Substitutions in a nanobody against a bacterial DapH/DapD/GlmU-related protein

The target is a bacterial DapH/DapD/GlmU-related protein, or possibly one domain of it, with the sequence: MGTSERRAGNGTAKSITIGNGCWIGAKSIILGGVSVGPGSVVAAGSIVTRDVPANVLVAGVPAKIKKSLS

The starting nanobody, numbered sequentially along the chain, is: QVQLVESGGGLVQAGGSLRLSCAASGITIANYLLAWYRQDPGKQRALVARINGSGIVFYDDSVKGRFTISRDNAKNTVHLQMNSLKPEDTAVYYCNAIDVERLDLYWGQGTQVTVSS

Backbone model:
Amino acid sequence: MGTSERRAGNGTAKSITIGNGCWIGAKSIILGGVSVGPGSVVAAGSIVTRDVPANVLVAGVPAKIKKSLS
Amino acid sequence: QVQLVESGGGLVQAGGSLRLSCAASGITIANYLLAWYRQDPGKQRALVARINGSGIVFYDDSVKGRFTISRDNAKNTVHLQMNSLKPEDTAVYYCNAIDVERLDLYWGQGTQVTVSS
């Protein structure tokens, strides 16, 4: 399933998209194929396994939405 | 008790400048991700500028070149220098602080900025 962007890599490589104004905390891991929406903050040490909407704080392993930033 | 207290808002003519300040107590801002947001009536708060502990900054496209965020860790304050103000900059401005390791999140009470033609 996917667009041409999702078919760009041969094998298993998947891109990560980080929106404008985001902050990714130290020692965080963002899995391939995940998008982080604009203005969002990923807390230190988080593992982001699913897309993150705009303007939220996410944290944890796996990362979950903790607060709205809007 | 943690408090973020904004000051420096007010009424200014278009083309003018204001300097907003945010004084923090109960926390040491050096380890915080700091930001200014603004809110138009009936709308959600929108990110204006952000600065991390290392001094790396982000600005919304609508304010680039006109606004400057800065931090003064010795005084425990964060600032927003707003130059070349436009009526569209009229909003309540909020200081925001996040400790991305402890998940502490704080907002100030807001300061009104009104830019007249």
């Amino acid at each position: 399933m996917g667009t041409s962007e999702r078919r760009a890599g041969n094998g298993t490589a998947k891109s990560i998209t980080i929106g404008n104004g985001c902050w990714i905390g130290a020692k965080s891991i963002i899995l391939g194929g995940v998008s982080v929406g604009p203005g969002s903050v990923v807390a230190a040490g988080s593992i982001v396994t699913r897309d993150v909407p705009a303007n939220v704080l996410v944290a944890g392993v796996p990362a979950k939405i903790k607060k709205s930033l809007s | 008790q943690v408090q973020l207290v904004e000051s420096g808002g007010g009424l200014v003519q278009a083309g003018g400048s204001l300097r907003l300040s945010c004084a923090a107590s109960g926390i040491t801002i050096a380890n915080y991700l700091l930001a200014w947001y603004r809110q138009d009536p009936g709308k959600q708060r929108a990110l204006v500028a952000r600065i991390n502990g290392s001094g790396i900054v982000f600005y919304d496209d609508s304010v680039k070149g006109r606004f400057t965020i800065s931090r003064d860790n010795a005084k425990n304050t964060v600032h927003l220098q707003m130059n070349s103000l436009k009526p569209e900059d009229t909003a309540v401005y909020y200081c925001n602080a996040i400790d991305v390791e402890r998940l502490d999140l704080y907002w100030g009470q807001g300061t009104q900025v009104t830019v007249s033609s």

All structures and changes in binding described here are predictions, not measurements.

The first variant, R50F/V100I, ranks far lower than the starting design. At the start, R50 in the binder's CDR2 hydrogen-bonds to the backbone of target G21 and G39, while V100 in CDR3 makes a backbone-to-backbone hydrogen bond with target A44. The variant has no reliable docked structure from which to read new contacts. Phenylalanine has no side-chain donor, so losing the arginine's bonds is a plausible cause, although the isoleucine may contribute. The starting design remains the baseline.

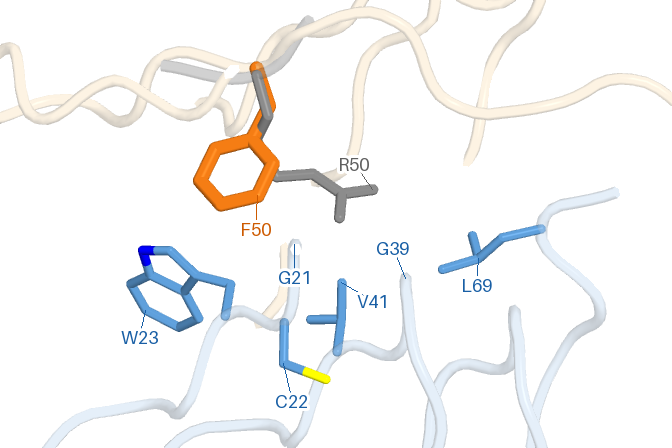
R50F is shown near target G21, W23 and G39, with the old side chain in gray, the new one in orange and target residues in blue. These views use one predicted model apiece and draw its polar contacts as dashes; only those that persist from model to model count as bonds in the text.

F58N/L105Y also comes out behind in the prediction. The binder's F58, in CDR2, lies against target N20 and G21, and its L105, in CDR3, rests on target K67 and L69. One substitution removes a flat ring, and the other puts a bulky one in place of an aliphatic side chain. Either could disturb the fit, but the variant's placement is too uncertain to tell, and both are dropped.

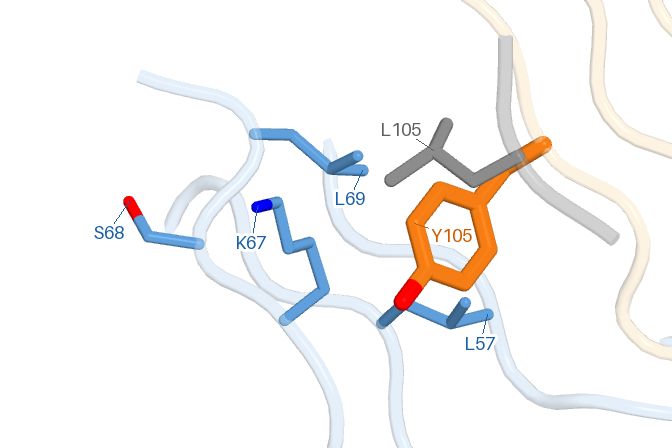
L105Y is shown beside target L57, K67 and L69.

G55L/L103V is predicted to be beneficial and becomes the baseline. In CDR3, L103 touches only target A59, whereas the shorter V103 reaches target L57, A59 and K66. The binder's I98 also picks up target V41. A compact, branched side chain may let the loop settle closer to these strand residues. Position 55, in CDR2, has no lasting contact as glycine or leucine, so the visible gains are in CDR3, though an indirect effect of L55 cannot be excluded.

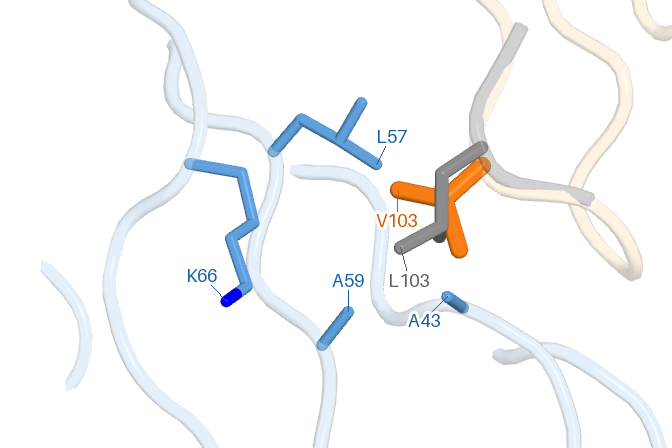
L103V is shown with target L57, A59 and K66.

With R50K/N52S, the design ranks far lower, and the baseline stands. K50 keeps the hydrogen bond to the backbone of target G21 but not the one to G39, and the binder's I98 loses target V41. Position 52, in CDR2, touches target W23 as either asparagine or serine. Lysine preserves the charge but lacks arginine's flat, multi-donor guanidinium group, which suggests that charge alone may not be enough here. The two substitutions are not tested apart, however.

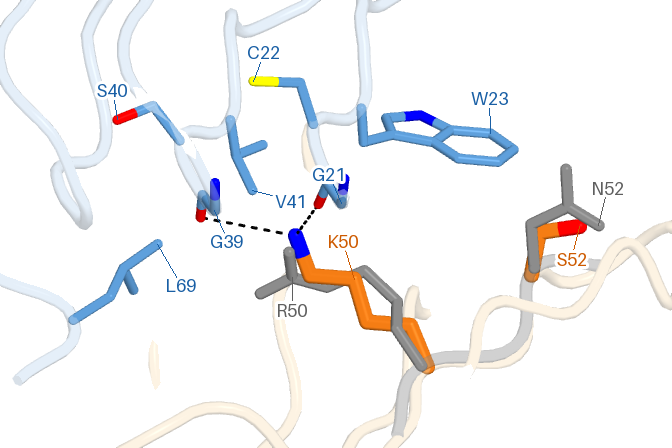
R50K and N52S are shown near target G21, W23 and G39.

F58Y/V100L comes out ahead in the prediction, and both substitutions are carried forward. Y58 covers target N20 and G21 as the phenylalanine did. L100 retains the backbone bond to target A44, though not the contact that V100 makes with target W23 in the baseline. Nearby, the binder's framework L47 gains target G21, and R50 gains target W23 while giving up its bond to G39. That bond is evidently dispensable, so its loss alone is a poor explanation for the lysine variant. The gain may reflect better packing around target G21, but cannot be assigned to either substitution.

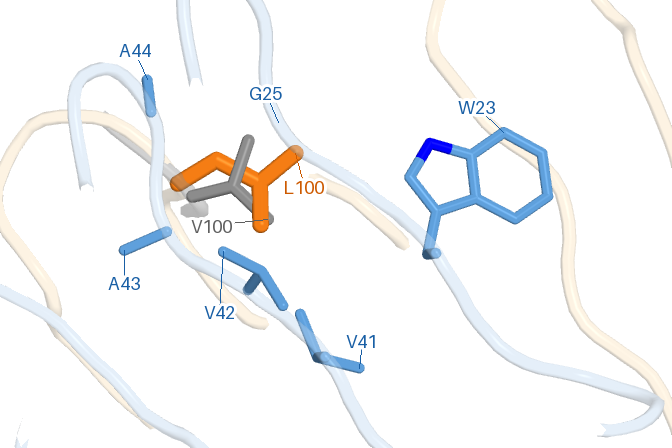
V100L is shown with target W23, V41 and A44.

L100F/L105Y is predicted to be strongly deleterious and is discarded. In the baseline, the binder's L100 holds the backbone bond to target A44, and L105 lies across target L57, K67 and L69. The variant cannot be placed on the target with any certainty. Two aromatic rings may be more than this stretch of CDR3 can accommodate while keeping its backbone in position.

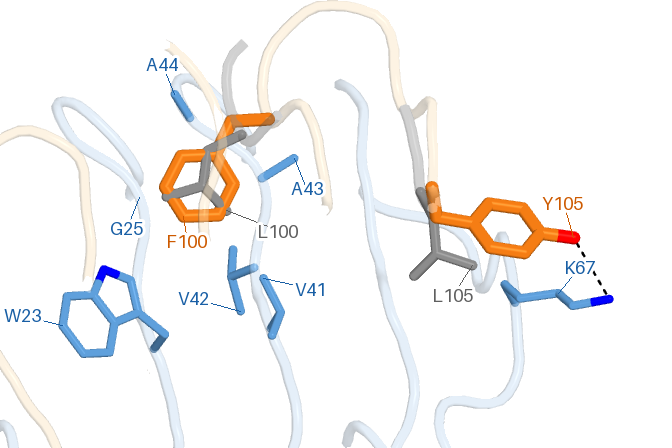
L100F and L105Y are shown with target W23, A44 and K67.

R50P/N52R ranks far below the baseline too. Both new binder residues touch target W23, as their predecessors do, and the binder's V57 takes over a contact with that ring from I56. The bond from position 50 to target G21 is gone, however. Proline cannot donate a hydrogen bond and restricts the backbone, and an arginine at 52 does not restore the missing bond. This is a likely part of the penalty, and neither substitution is kept.

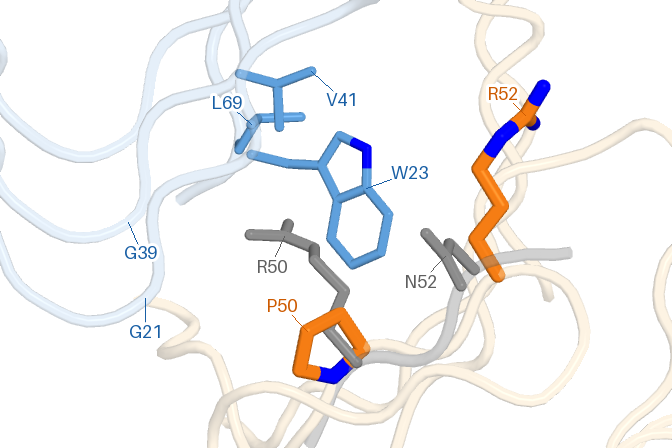
R50P and N52R are shown near target G21, W23 and G39.

The prediction puts I56L/Y58N behind the baseline, which stays as it is. The binder's position 56 meets target W23 with either isoleucine or leucine. N58, by contrast, only grazes target G21, where the tyrosine covers both N20 and G21. Glycine leaves the backbone exposed for a flat ring to lie on, and asparagine is probably too small to do the same job. Both variants containing N58 rank lower, though each has a second substitution.

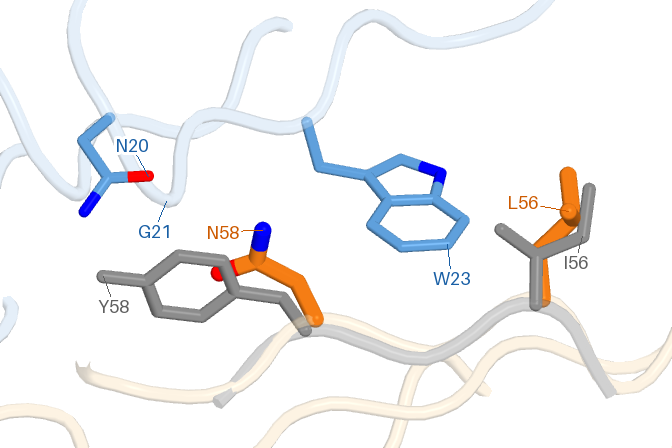
I56L and Y58N are shown with target N20, G21 and W23.

L100Y/L105F falls far behind in the prediction and is set aside. No dependable complex emerges, so it is unclear what becomes of the bond from the binder's position 100 to target A44, or of the packing of position 105 on target L57, K67 and L69. Swapping which ring carries the hydroxyl does not rescue the aromatic pair, which points to bulk or shape at one or both sites.

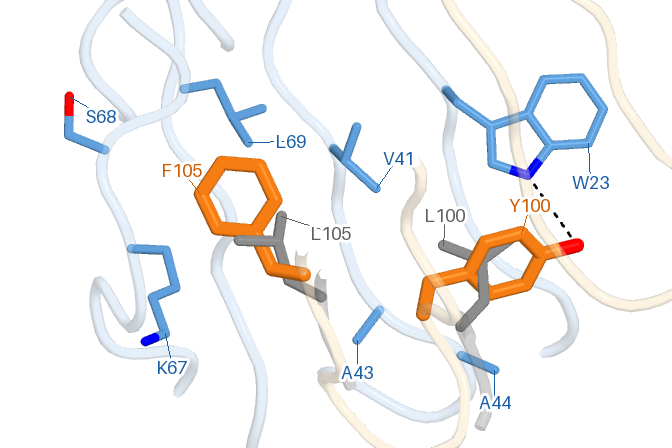
L100Y and L105F are shown with target W23, A44, K67 and L69.

V103T/L105Y is predicted to be strongly deleterious as well, leaving the baseline unchanged. Here the contacts can be read: T103 keeps target L57 but loses A59, and Y105 keeps target L57 and K67 but loses L69. Threonine is about the size of valine but brings a hydroxyl to a nonpolar patch, while the rigid tyrosine seems unable to follow the surface as leucine does. Each substitution gives up a hydrophobic contact, and both may share in the loss.

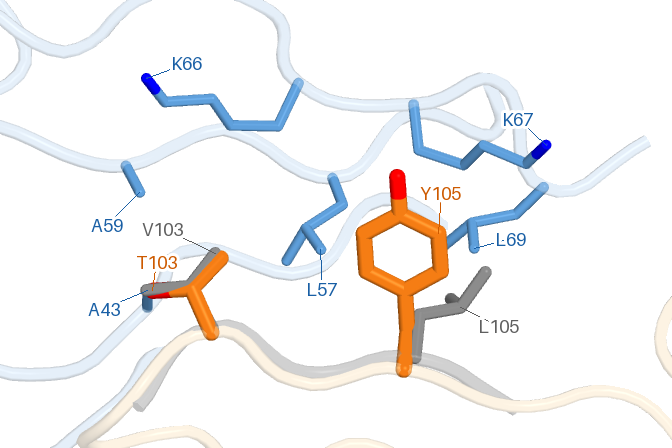
V103T and L105Y are shown with target L57, A59, K66, K67 and L69.

N52S/L105M ranks higher and becomes the baseline. S52 stays against target W23, and the binder's L100 now reaches that ring too. M105 holds target K67 and L69 but releases L57, and the binder's I98 loses target L69. The contacts do not clearly account for the gain, although flexible methionine may adapt to this surface better than the rings did. Since N52S also appears in the poorly ranked R50K/N52S, the lysine now looks the likelier cause of that result.

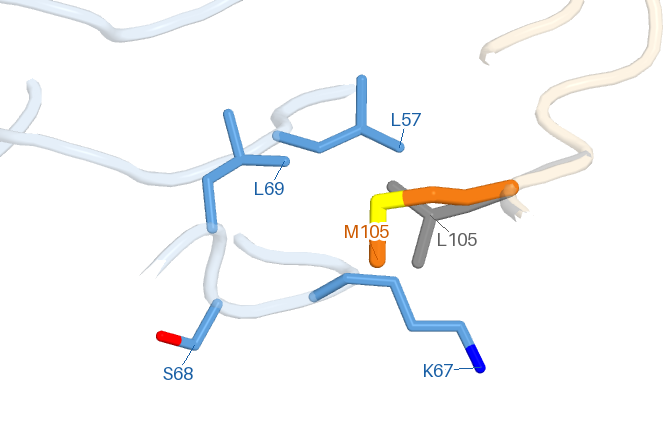
L105M is shown beside target L57, K67 and L69.

R50N/Y58F/I98K comes out far behind in the prediction and is not kept. In the baseline, the binder's R50 bonds to target G21 and touches W23, Y58 covers target N20 and G21, and I98 sits on target V41 and L57. The variant has no trustworthy binding geometry. Phenylalanine at 58 made the same contacts in earlier designs, so suspicion falls mainly on the short asparagine, which may not reach the target backbone, and on the lysine charge facing hydrophobic residues.

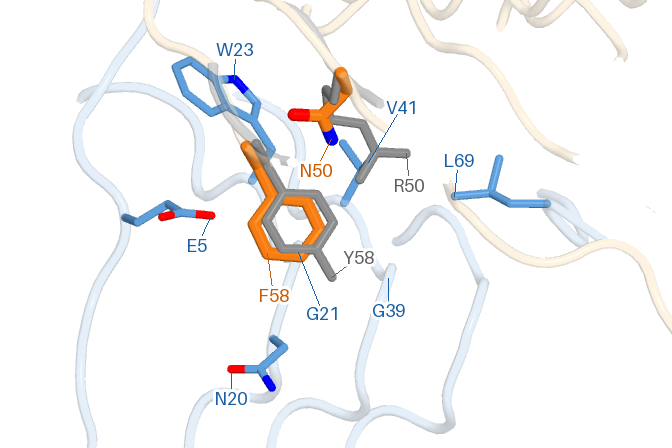
R50N and Y58F are shown near target N20, G21 and W23.

For L33S/Y58F/L100E, the prediction is again strongly deleterious, and the baseline holds. The binder's L33, in CDR1, lies on target W23 and V41, and L100 meets W23 alongside its backbone bond to target A44. The ring at 58 is retained, but serine removes nonpolar surface and glutamate brings a charge next to the target's tryptophan. Disruption of this hydrophobic cluster is a reasonable inference, though the docking is too uncertain to confirm it.

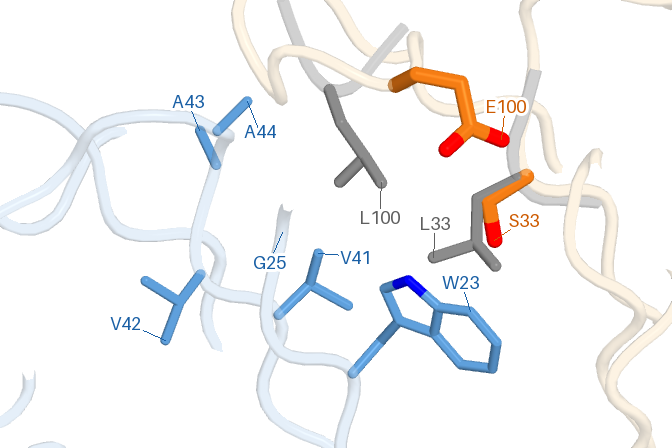
L33S and L100E are shown near target W23, V41 and A44, with the variant laid onto the earlier design's pose.

S52D/E101A ranks far lower and is rejected. D52 still touches target W23, and position 101 in CDR3 only brushes target A44 before and after. The one contact lost is between the binder's L100 and target W23. A carboxylate is costly to shield from water beside an aromatic ring, which could be the problem, but the contacts change too little to explain so large a drop, and E101 may matter to the loop itself.

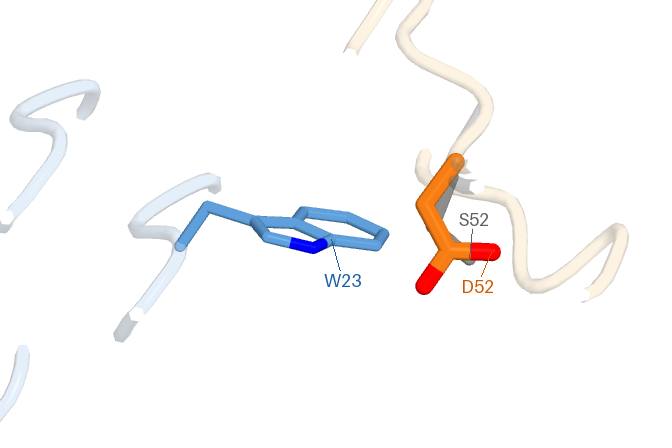
S52D is shown beside target W23.

G53S/S54G/D104E is predicted to be beneficial, and all three substitutions join the baseline. None of these binder positions, 53 and 54 in CDR2 or 104 in CDR3, touches the target consistently before or after, and R50 loses its packing against target W23. The contacts therefore do not explain the improvement. Moving a glycine could change which turn conformations CDR2 prefers, but that is conjecture.

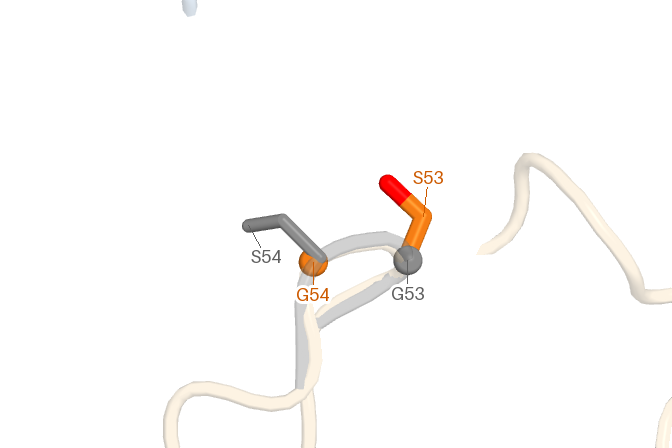
G53S and S54G are shown, with no target residue close enough to be drawn.

I56T/V57T is predicted to be about neutral, and the baseline is retained. T56 meets target W23 as the isoleucine does, and the binder's position 57 makes no persistent contact with either side chain. Threonine keeps the branched shape of both residues, and this edge of CDR2 appears to tolerate the added hydroxyls.

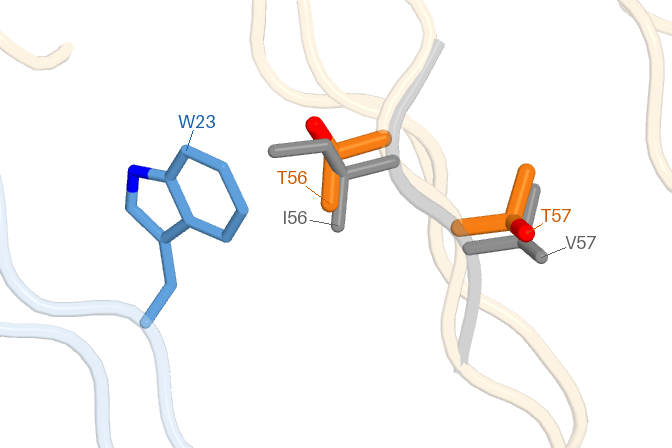
I56T and V57T are shown with target W23.

The best design overall carries N52S/G53S/S54G/G55L/F58Y/V100L/L103V/D104E/L105M. It ranks far higher than the start, and its interface is predicted with confidence. Its sequence is: QVQLVESGGGLVQAGGSLRLSCAASGITIANYLLAWYRQDPGKQRALVARISSGLIVYYDDSVKGRFTISRDNAKNTVHLQMNSLKPEDTAVYYCNAIDLERVEMYWGQGTQVTVSS

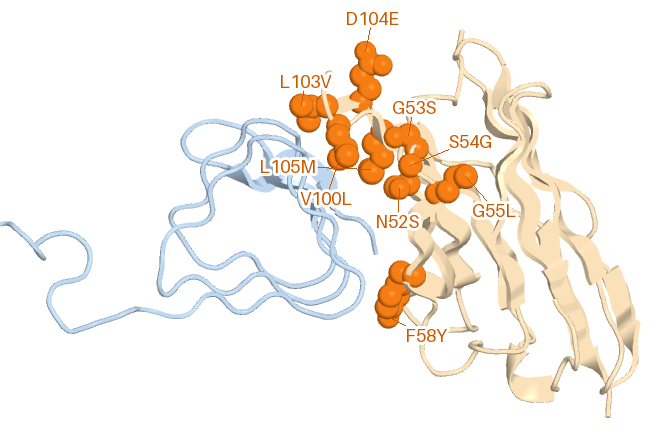
The final complex is shown with the target in pale blue, the binder in pale orange and the side chains that differ from the start as orange spheres.

Taken together, the predictions favor a largely nonpolar binding surface with hydrogen bonds to the target's backbone, bearing in mind that no substitution was tested alone. Around the target's loops, they favor arginine at binder position 50, bonded to G21, and an aromatic ring at 58 over N20 and G21. Target W23 is best surrounded by the binder's L33, a small neutral residue at 52, isoleucine or threonine at 56, and an aliphatic residue at 100 whose backbone pairs with target A44.

Toward the target's strands, the predictions favor hydrophobic I98 on V41 and L57, compact V103 on A59 and K66, and methionine or leucine at 105 on K67 and L69. The nanobody's framework completes the interface, with Y37 and W107 on target L69, Q44 and R45 on target S70, and L47 on target G21. The changes to avoid, judging by the lower-ranked variants, are replacing R50, shrinking the ring at 58, placing aromatics at 100 or 105, making 33 or 103 polar, and putting a charge at 52, 98 or 100.